Shaping a minibinder for the citrate lyase acyl carrier protein

A helical isoleucine marks this site on the bacterial citrate lyase acyl carrier protein, offering both an oily side chain to pack against and a backbone to hydrogen-bond with. Small nonpolar residues and several charges lie nearby.

Target sequence: MKTAQAGTLESMDCVVSLTEGTAGSGMTVTLSGASAARFGKTMEKTVLETLRQMGAVDAVANVQDNGALDIVLAARVEAAWKRLTGGDRS

Starting binder, 69 residues: PPSPEAHRRVDRAMPPLVKMLARSQASPSVPKALELAAMIRSILREAQDPNDREFLEDVLALVERLFLN

Structure prediction before any mutation:
Amino acid sequence: MKTAQAGTLESMDCVVSLTEGTAGSGMTVTLSGASAARFGKTMEKTVLETLRQMGAVDAVANVQDNGALDIVLAARVEAAWKRLTGGDRS
Amino acid sequence: PPSPEAHRRVDRAMPPLVKMLARSQASPSVPKALELAAMIRSILREAQDPNDREFLEDVLALVERLFLN
């Protein structure tokens, strides 16, 4: 099972880990960090919408948050997806 | 491993960038996205820390895809 990661746990950042899902599994999002309790619904929407825009169908996302803005979270999701699907630009 | 000083360079550059990111998130627009992209590129010209560069590149790529295309 292939996994890729983007981001750091520095202030106002997050770590996004994406794992390829099996065909038909759909998308799963797991959030952690102090902000997940208060902003989890918004964070989940951001992750899912970003993955949908990138063309993802079946994936497992794990987010470790240290205060990332939604735009930062989306950026790390996109970066992790590119690494998962492209690796070296292929 | 990077020095504490390298991390402080990110911290000094982050407040104005974070403020602009928050404003773009709250009220997205093409003009704000253009300003954000220009700011990120300016910081990238001088950023040395690989983590800083990766952060800026990831945010720039998103801004260009979502708001400028």
């Amino acid at each position: 099972m292939k996994t890729a990661q983007a981001g750091t746990l520095e202030s106002m950042d997050c770590v996004v880990s994406l794992t390829e899902g099996t065909a038909g599994s759909g998308m799963t999002v797991t959030l952690s960090g102090a902000s997940a309790a208060r902003f989890g619904k918004t964070m989940e929407k951001t992750v899912l919408e970003t993955l949908r825009q990138m063309g993802a169908v079946d994936a497992v996302a794990n987010v470790q948050d240290n205060g990332a803005l939604d735009i930062v979270l989306a950026a790390r999701v996109e970066a992790a997806w590119k690494r998962l699907t492209g690796g070296d630009r292929s | 491993p990077p020095s504490p000083e390298a991390h402080r360079r990110v911290d000094r550059a982050m407040p104005p960038l974070v403020k602009m990111l928050a404003r773009s998130q709250a009220s997205p627009s093409v003009p704000k996205a253009l300003e954000l992209a220009a700011m990120i590129r300016s910081i990238l010209r001088e950023a040395q820390d690989p983590n800083d560069r990766e952060f800026l590149e990831d945010v720039l790529a998103l801004v260009e895809r979502l708001f400028l295309n």

The isoleucine is the target's Ile71, and the binder meets it with its first and third helices. All structures and binding outcomes here are computed, with no experiment behind them. Each step makes replacements in the current lead, the best binder so far, and is compared with it.

Step 1. Gln25→Phe, Phe55→Met and Arg65→Glu together lower predicted affinity sharply. No reliable binding arrangement emerges. The binder's Arg65 had formed a salt bridge with the target's Glu78, so glutamate may bring repulsion, though the other replacements could also contribute.

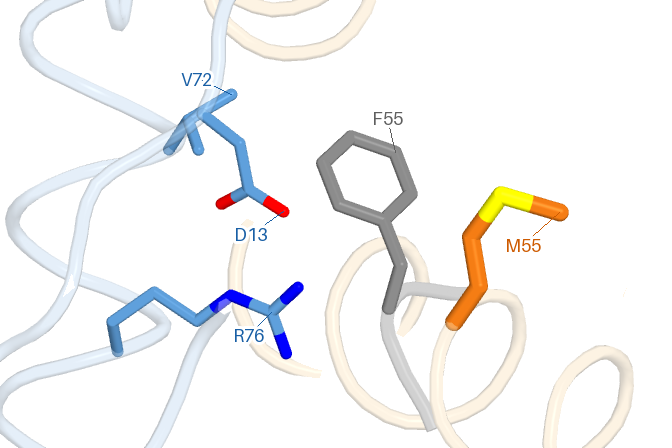
Phe55→Met overlaid on the earlier pose near target Asp13, Val72 and Arg76, with the old side chain gray, the new orange and target residues blue. Dashes in these pictures mark polar contacts in a single prediction; the text counts only contacts that most of the models share.

Step 2. With Asn51→Arg, Asp58→Glu and Leu62→Val, computed binding goes far down. The binder's placement becomes uncertain. Originally, its Asn51 touches target Thr8, its Asp58 pairs with target Arg76, and its Leu62 covers target Ile71, Ala74 and Ala75. Which disturbance matters most is unclear.

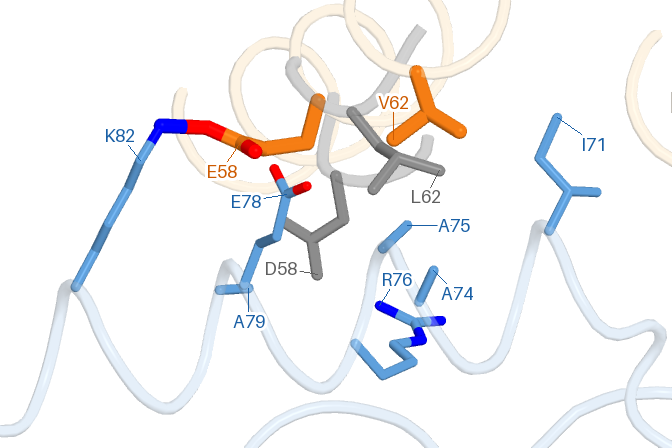
Asp58→Glu and Leu62→Val beside target Ile71, Ala75, Arg76 and Ala79.

Step 3. Leu62→Ala leaves predicted affinity about the same. Alanine reaches only target Ala75, but the binder's Phe67 now meets target Ile71, perhaps compensating. The starting design remains the current lead.

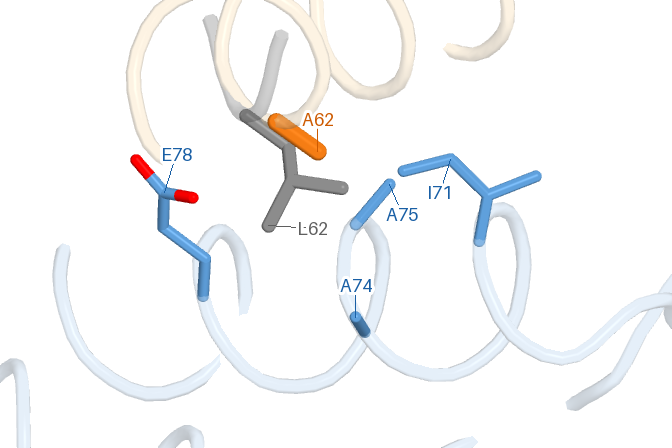
Leu62→Ala facing target Ile71, Ala74, Ala75 and Glu78.

Step 4. The pair Gln25→Met and Leu62→Trp is predicted to weaken binding greatly. There is no dependable complex to inspect. Methionine cannot reproduce glutamine's hydrogen bond to the target's Ile71 backbone, and tryptophan may be too bulky against the target helix.

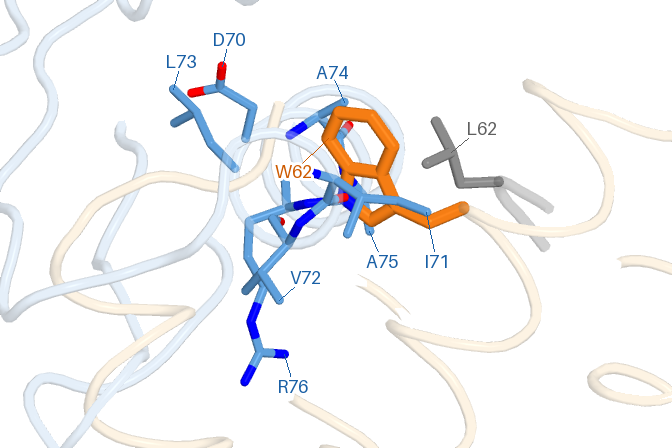
Leu62→Trp overlaid on the earlier pose, along target Asp70 through Arg76.

Step 5. Val18→Phe and Gln25→Tyr raise predicted affinity. On the binder's first helix, Phe18 keeps valine's contact with target Met12 but loses target Leu69, while Tyr25 rests against target Asp70 without the former backbone hydrogen bond. An aromatic ring may suit methionine's sulfur-bearing side chain, but the contacts do not clearly explain the gain. Both replacements carry forward.

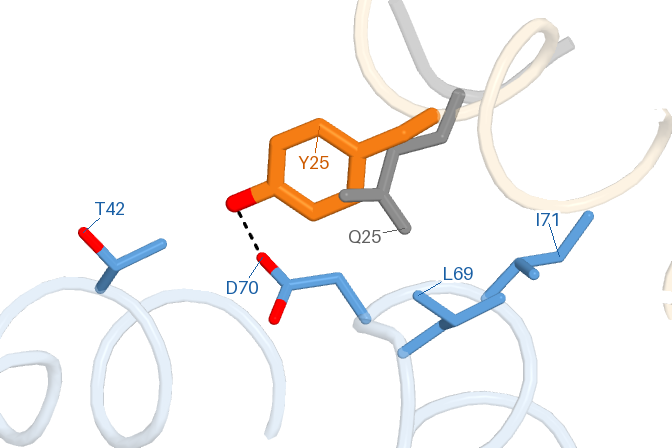
Gln25→Tyr near target Leu69, Asp70 and Ile71.

Step 6. After Phe18→Val, Arg65→Lys and Leu66→Phe, predicted affinity is much lower. The binder finds no convincing position. Lysine keeps the positive charge but may not span the target's Gln53 and Glu78 as arginine does. Its effect cannot be separated from shrinking binder position 18 or enlarging position 66, which only grazed Gln53.

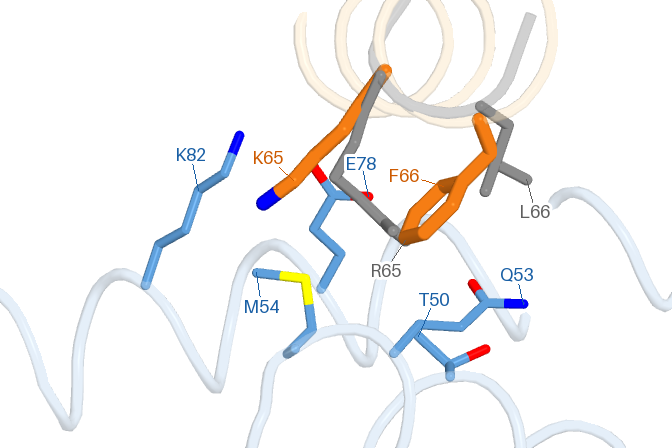
Arg65→Lys and Leu66→Phe overlaid on the earlier pose, near target Gln53, Met54 and Glu78.

Step 7. Ser24→Val improves the modelled interface. Neither residue touches the target consistently. Elsewhere, binder Phe55 regains a contact with target Asp13 lost in step 5, and binder Ala22 leaves target Leu69. The benefit may be indirect, through a shift of the first helix. Val24 joins the current lead.

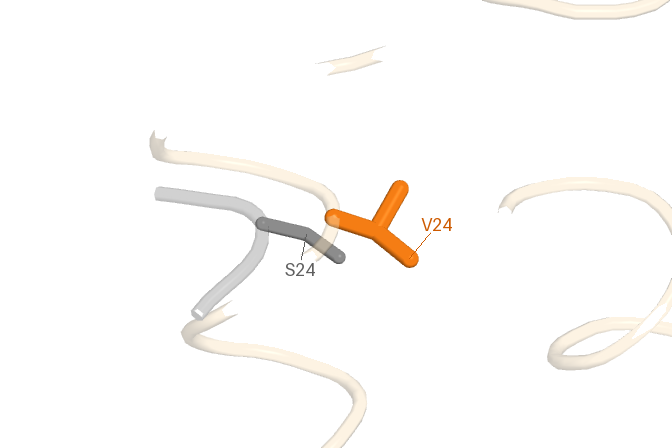
Ser24→Val, with no target residue near enough to draw.

Step 8. Predicted affinity decreases steeply with Phe18→Lys and Asp58→Glu. The docking is too uncertain to read. Lysine puts a charge where a ring met the target's nonpolar Met12, and glutamate lengthens the partner of target Arg76; either could be costly.

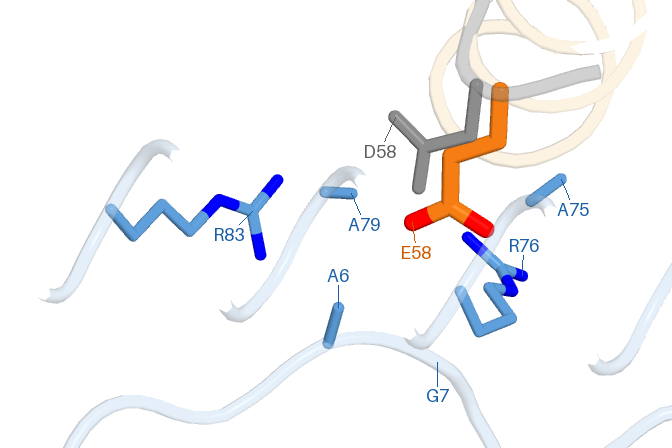
Asp58→Glu overlaid on the earlier pose, near target Arg76, Ala79 and Arg83.

Step 9. Phe18→Leu and Leu62→His make the modelled interface deteriorate severely. Yet binder Leu18 still touches target Met12, and binder His62 keeps leucine's partners while adding a hydrogen bond to target Glu78. The contacts alone do not explain the drop, though burying a polar ring against nonpolar residues might.

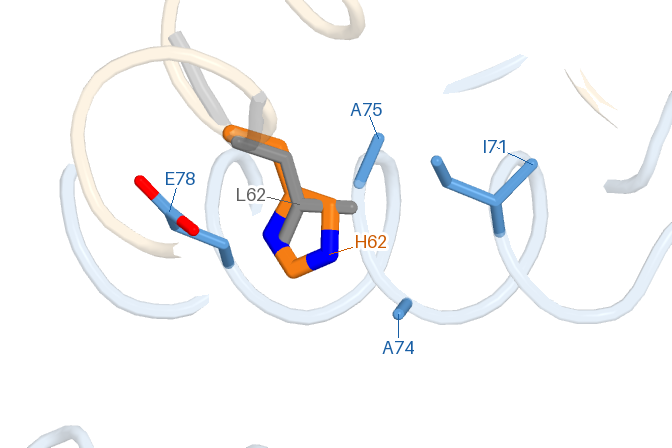
Leu62→His beside target Ile71, Ala74, Ala75 and Glu78.

Step 10. Computed binding goes down with Arg65→His. Histidine still lies against the target's Met54 and Glu78 and hydrogen-bonds to the latter, but the salt bridge and the hydrogen bond to target Gln53 disappear. This lone replacement suggests that arginine's charge and reach matter.

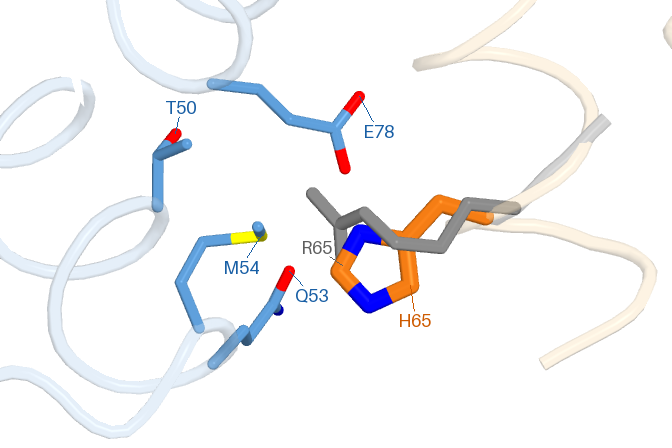
Arg65→His among target Thr50, Gln53, Met54 and Glu78.

Step 11. Combining Phe18→Arg, Leu21→Ile and Leu62→Val gives far lower predicted affinity. No trustworthy arrangement results. All three positions had nonpolar partners on the target, so arginine beside its Met12 is a plausible liability, as is valine's modest helix preference at binder position 62.

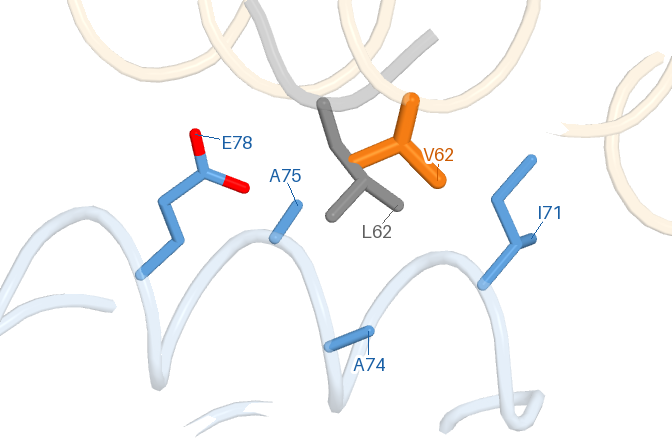
Leu62→Val opposite target Ile71, Ala74, Ala75 and Glu78.

Step 12. Phe55→Tyr and Arg65→Asn are predicted to weaken binding drastically. The binder sits differently: its Tyr55 meets target Ala75 and Glu78, whereas phenylalanine lay against target Asp13, Val72 and Arg76. Its short Asn65 makes no lasting contact. The added hydroxyl, the lost salt bridge or both may drive the move.

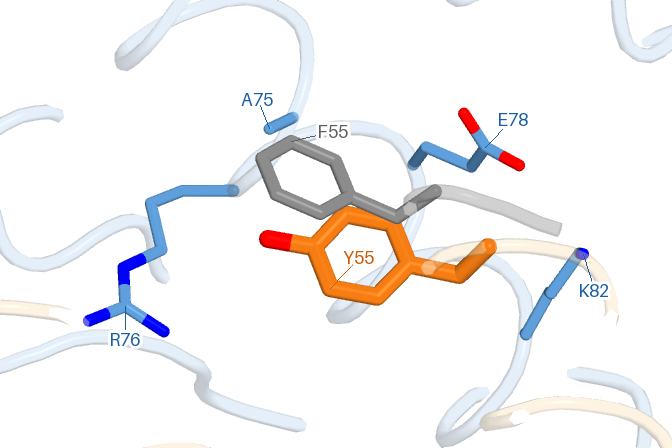
Phe55→Tyr with the old binder overlaid on the new pose, near target Ala75, Arg76, Glu78 and Lys82.

Step 13. With Asn51→Leu and Leu62→Phe, predicted affinity decreases. Binder Leu51 retains target Thr8 but loses asparagine's hydrogen bond to target Glu10. The new ring keeps leucine's partners and reaches target Glu78, and binder Asp58 gains a salt bridge to target Arg83. The lost bond or a crowded ring may outweigh these additions.

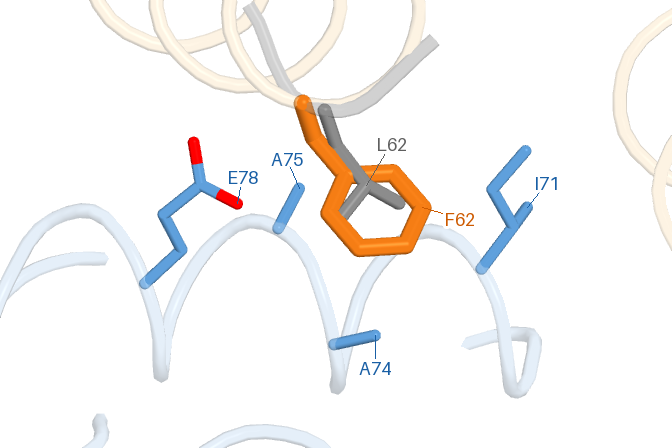
Leu62→Phe against target Ile71, Ala74, Ala75 and Glu78.

Step 14. Val63→Phe, Arg65→Tyr and Phe67→Gly send computed binding sharply down. The complex cannot be modelled with confidence. Binder positions 63 and 67 only brushed target Ile71, but tyrosine removes the charge paired with target Glu78, and glycine may loosen the third helix's end.

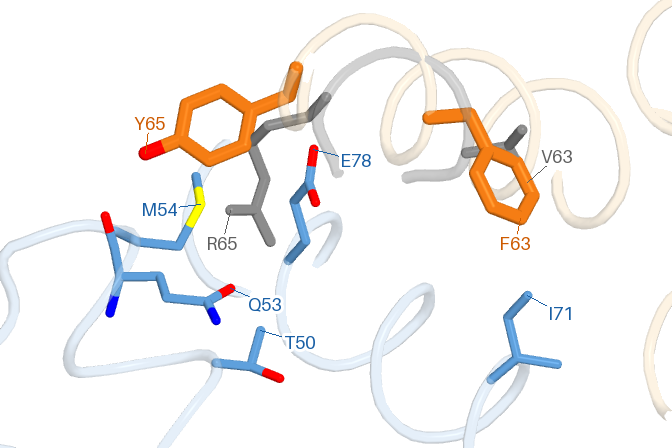
Arg65→Tyr and Val63→Phe overlaid on the earlier pose, near target Gln53, Met54, Ile71 and Glu78.

Step 15. Asp58→Met, Val59→Gly and Phe67→Met leave predicted affinity much lower. Again the placement is unresolved. Methionine cannot form aspartate's salt bridge with target Arg76, and glycine may destabilize the middle of the helix, although the valine it replaces scarcely reached target Ala75.

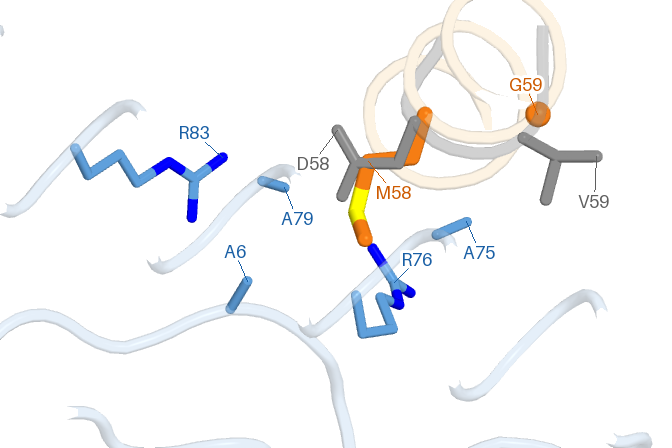
Asp58→Met and Val59→Gly overlaid on the earlier pose, near target Ala75, Arg76 and Ala79.

Step 16. Leu34→Arg has essentially no effect on computed binding. This fits a position on the binder's second helix where neither side chain steadily engages the target. The current lead keeps leucine.

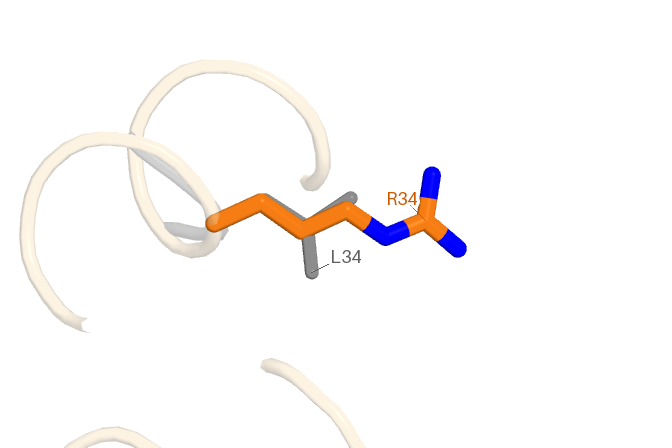
Leu34→Arg, with no target residue within drawing distance.

Step 17. Predicted affinity holds roughly level with Tyr25→Ile. Isoleucine trades the target's Asp70 for Leu69 while keeping Ile71. Binder Leu21 also picks up target Leu69, and binder Asp58 picks up target Ala75. The two ways of packing seem comparable, and the replacement is not kept.

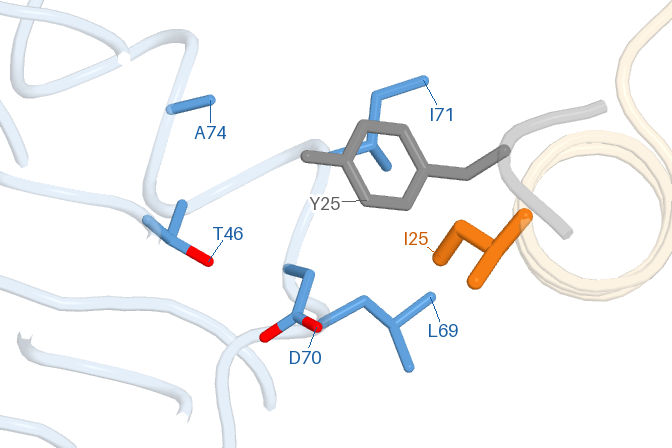
Tyr25→Ile near target Leu69, Asp70 and Ile71.

Step 18. With Leu21→Ile, Tyr25→Gln and Leu34→Arg, predicted affinity increases. Binder Ile21 touches the target's Leu69, Ile71 and Val72, where leucine met only Ile71. The restored binder Gln25 hydrogen-bonds to the backbone of target Asp70 and Ile71, and binder Val24 now reaches Ile71 too. Since Leu34→Arg was neutral alone, the first-helix pair probably supplies the gain, though neither is isolated. All three are kept.

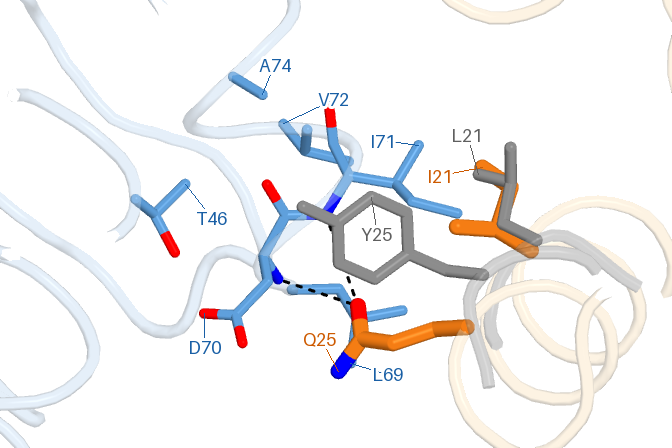
Tyr25→Gln and Leu21→Ile beside target Leu69, Asp70, Ile71 and Val72.

The step 18 design ranks best in the series, with far higher predicted affinity than the start and a confidently modelled interface. Its net replacements are Val18→Phe, Leu21→Ile, Ser24→Val and Leu34→Arg.

Final sequence: PPSPEAHRRVDRAMPPLFKMIARVQASPSVPKARELAAMIRSILREAQDPNDREFLEDVLALVERLFLN

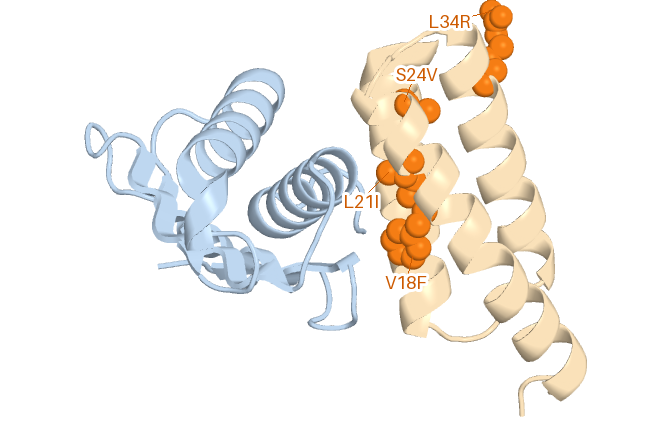
The whole final complex, with the target pale blue, the binder pale orange and side chains that differ from the start as orange spheres.

What does this target want? On the binder's first helix, the predictions favor nonpolar cover: Phe18 against target Met12, with Ile21 and Val24 around target Ile71. Binder position 25 accepts tyrosine or isoleucine, but the best design uses glutamine to bond with the target backbone.

On the third helix, they favor packing flanked by matched charges. Binder Phe55 lies against target Asp13, Val72 and Arg76, while binder Leu62, for which alanine does about as well, faces target Ala75. The binder's Glu54, Asp58 and Arg65 pair with the target's Arg83, Arg76 and Glu78 respectively, and Arg65 has the most direct support.

The predictions argue against giving up that arginine. They also disfavor positive charge at binder position 18, rings or valine at 62, replacing Phe55 or Asp58, and glycine in the third helix, though these cautions all come from combined replacements.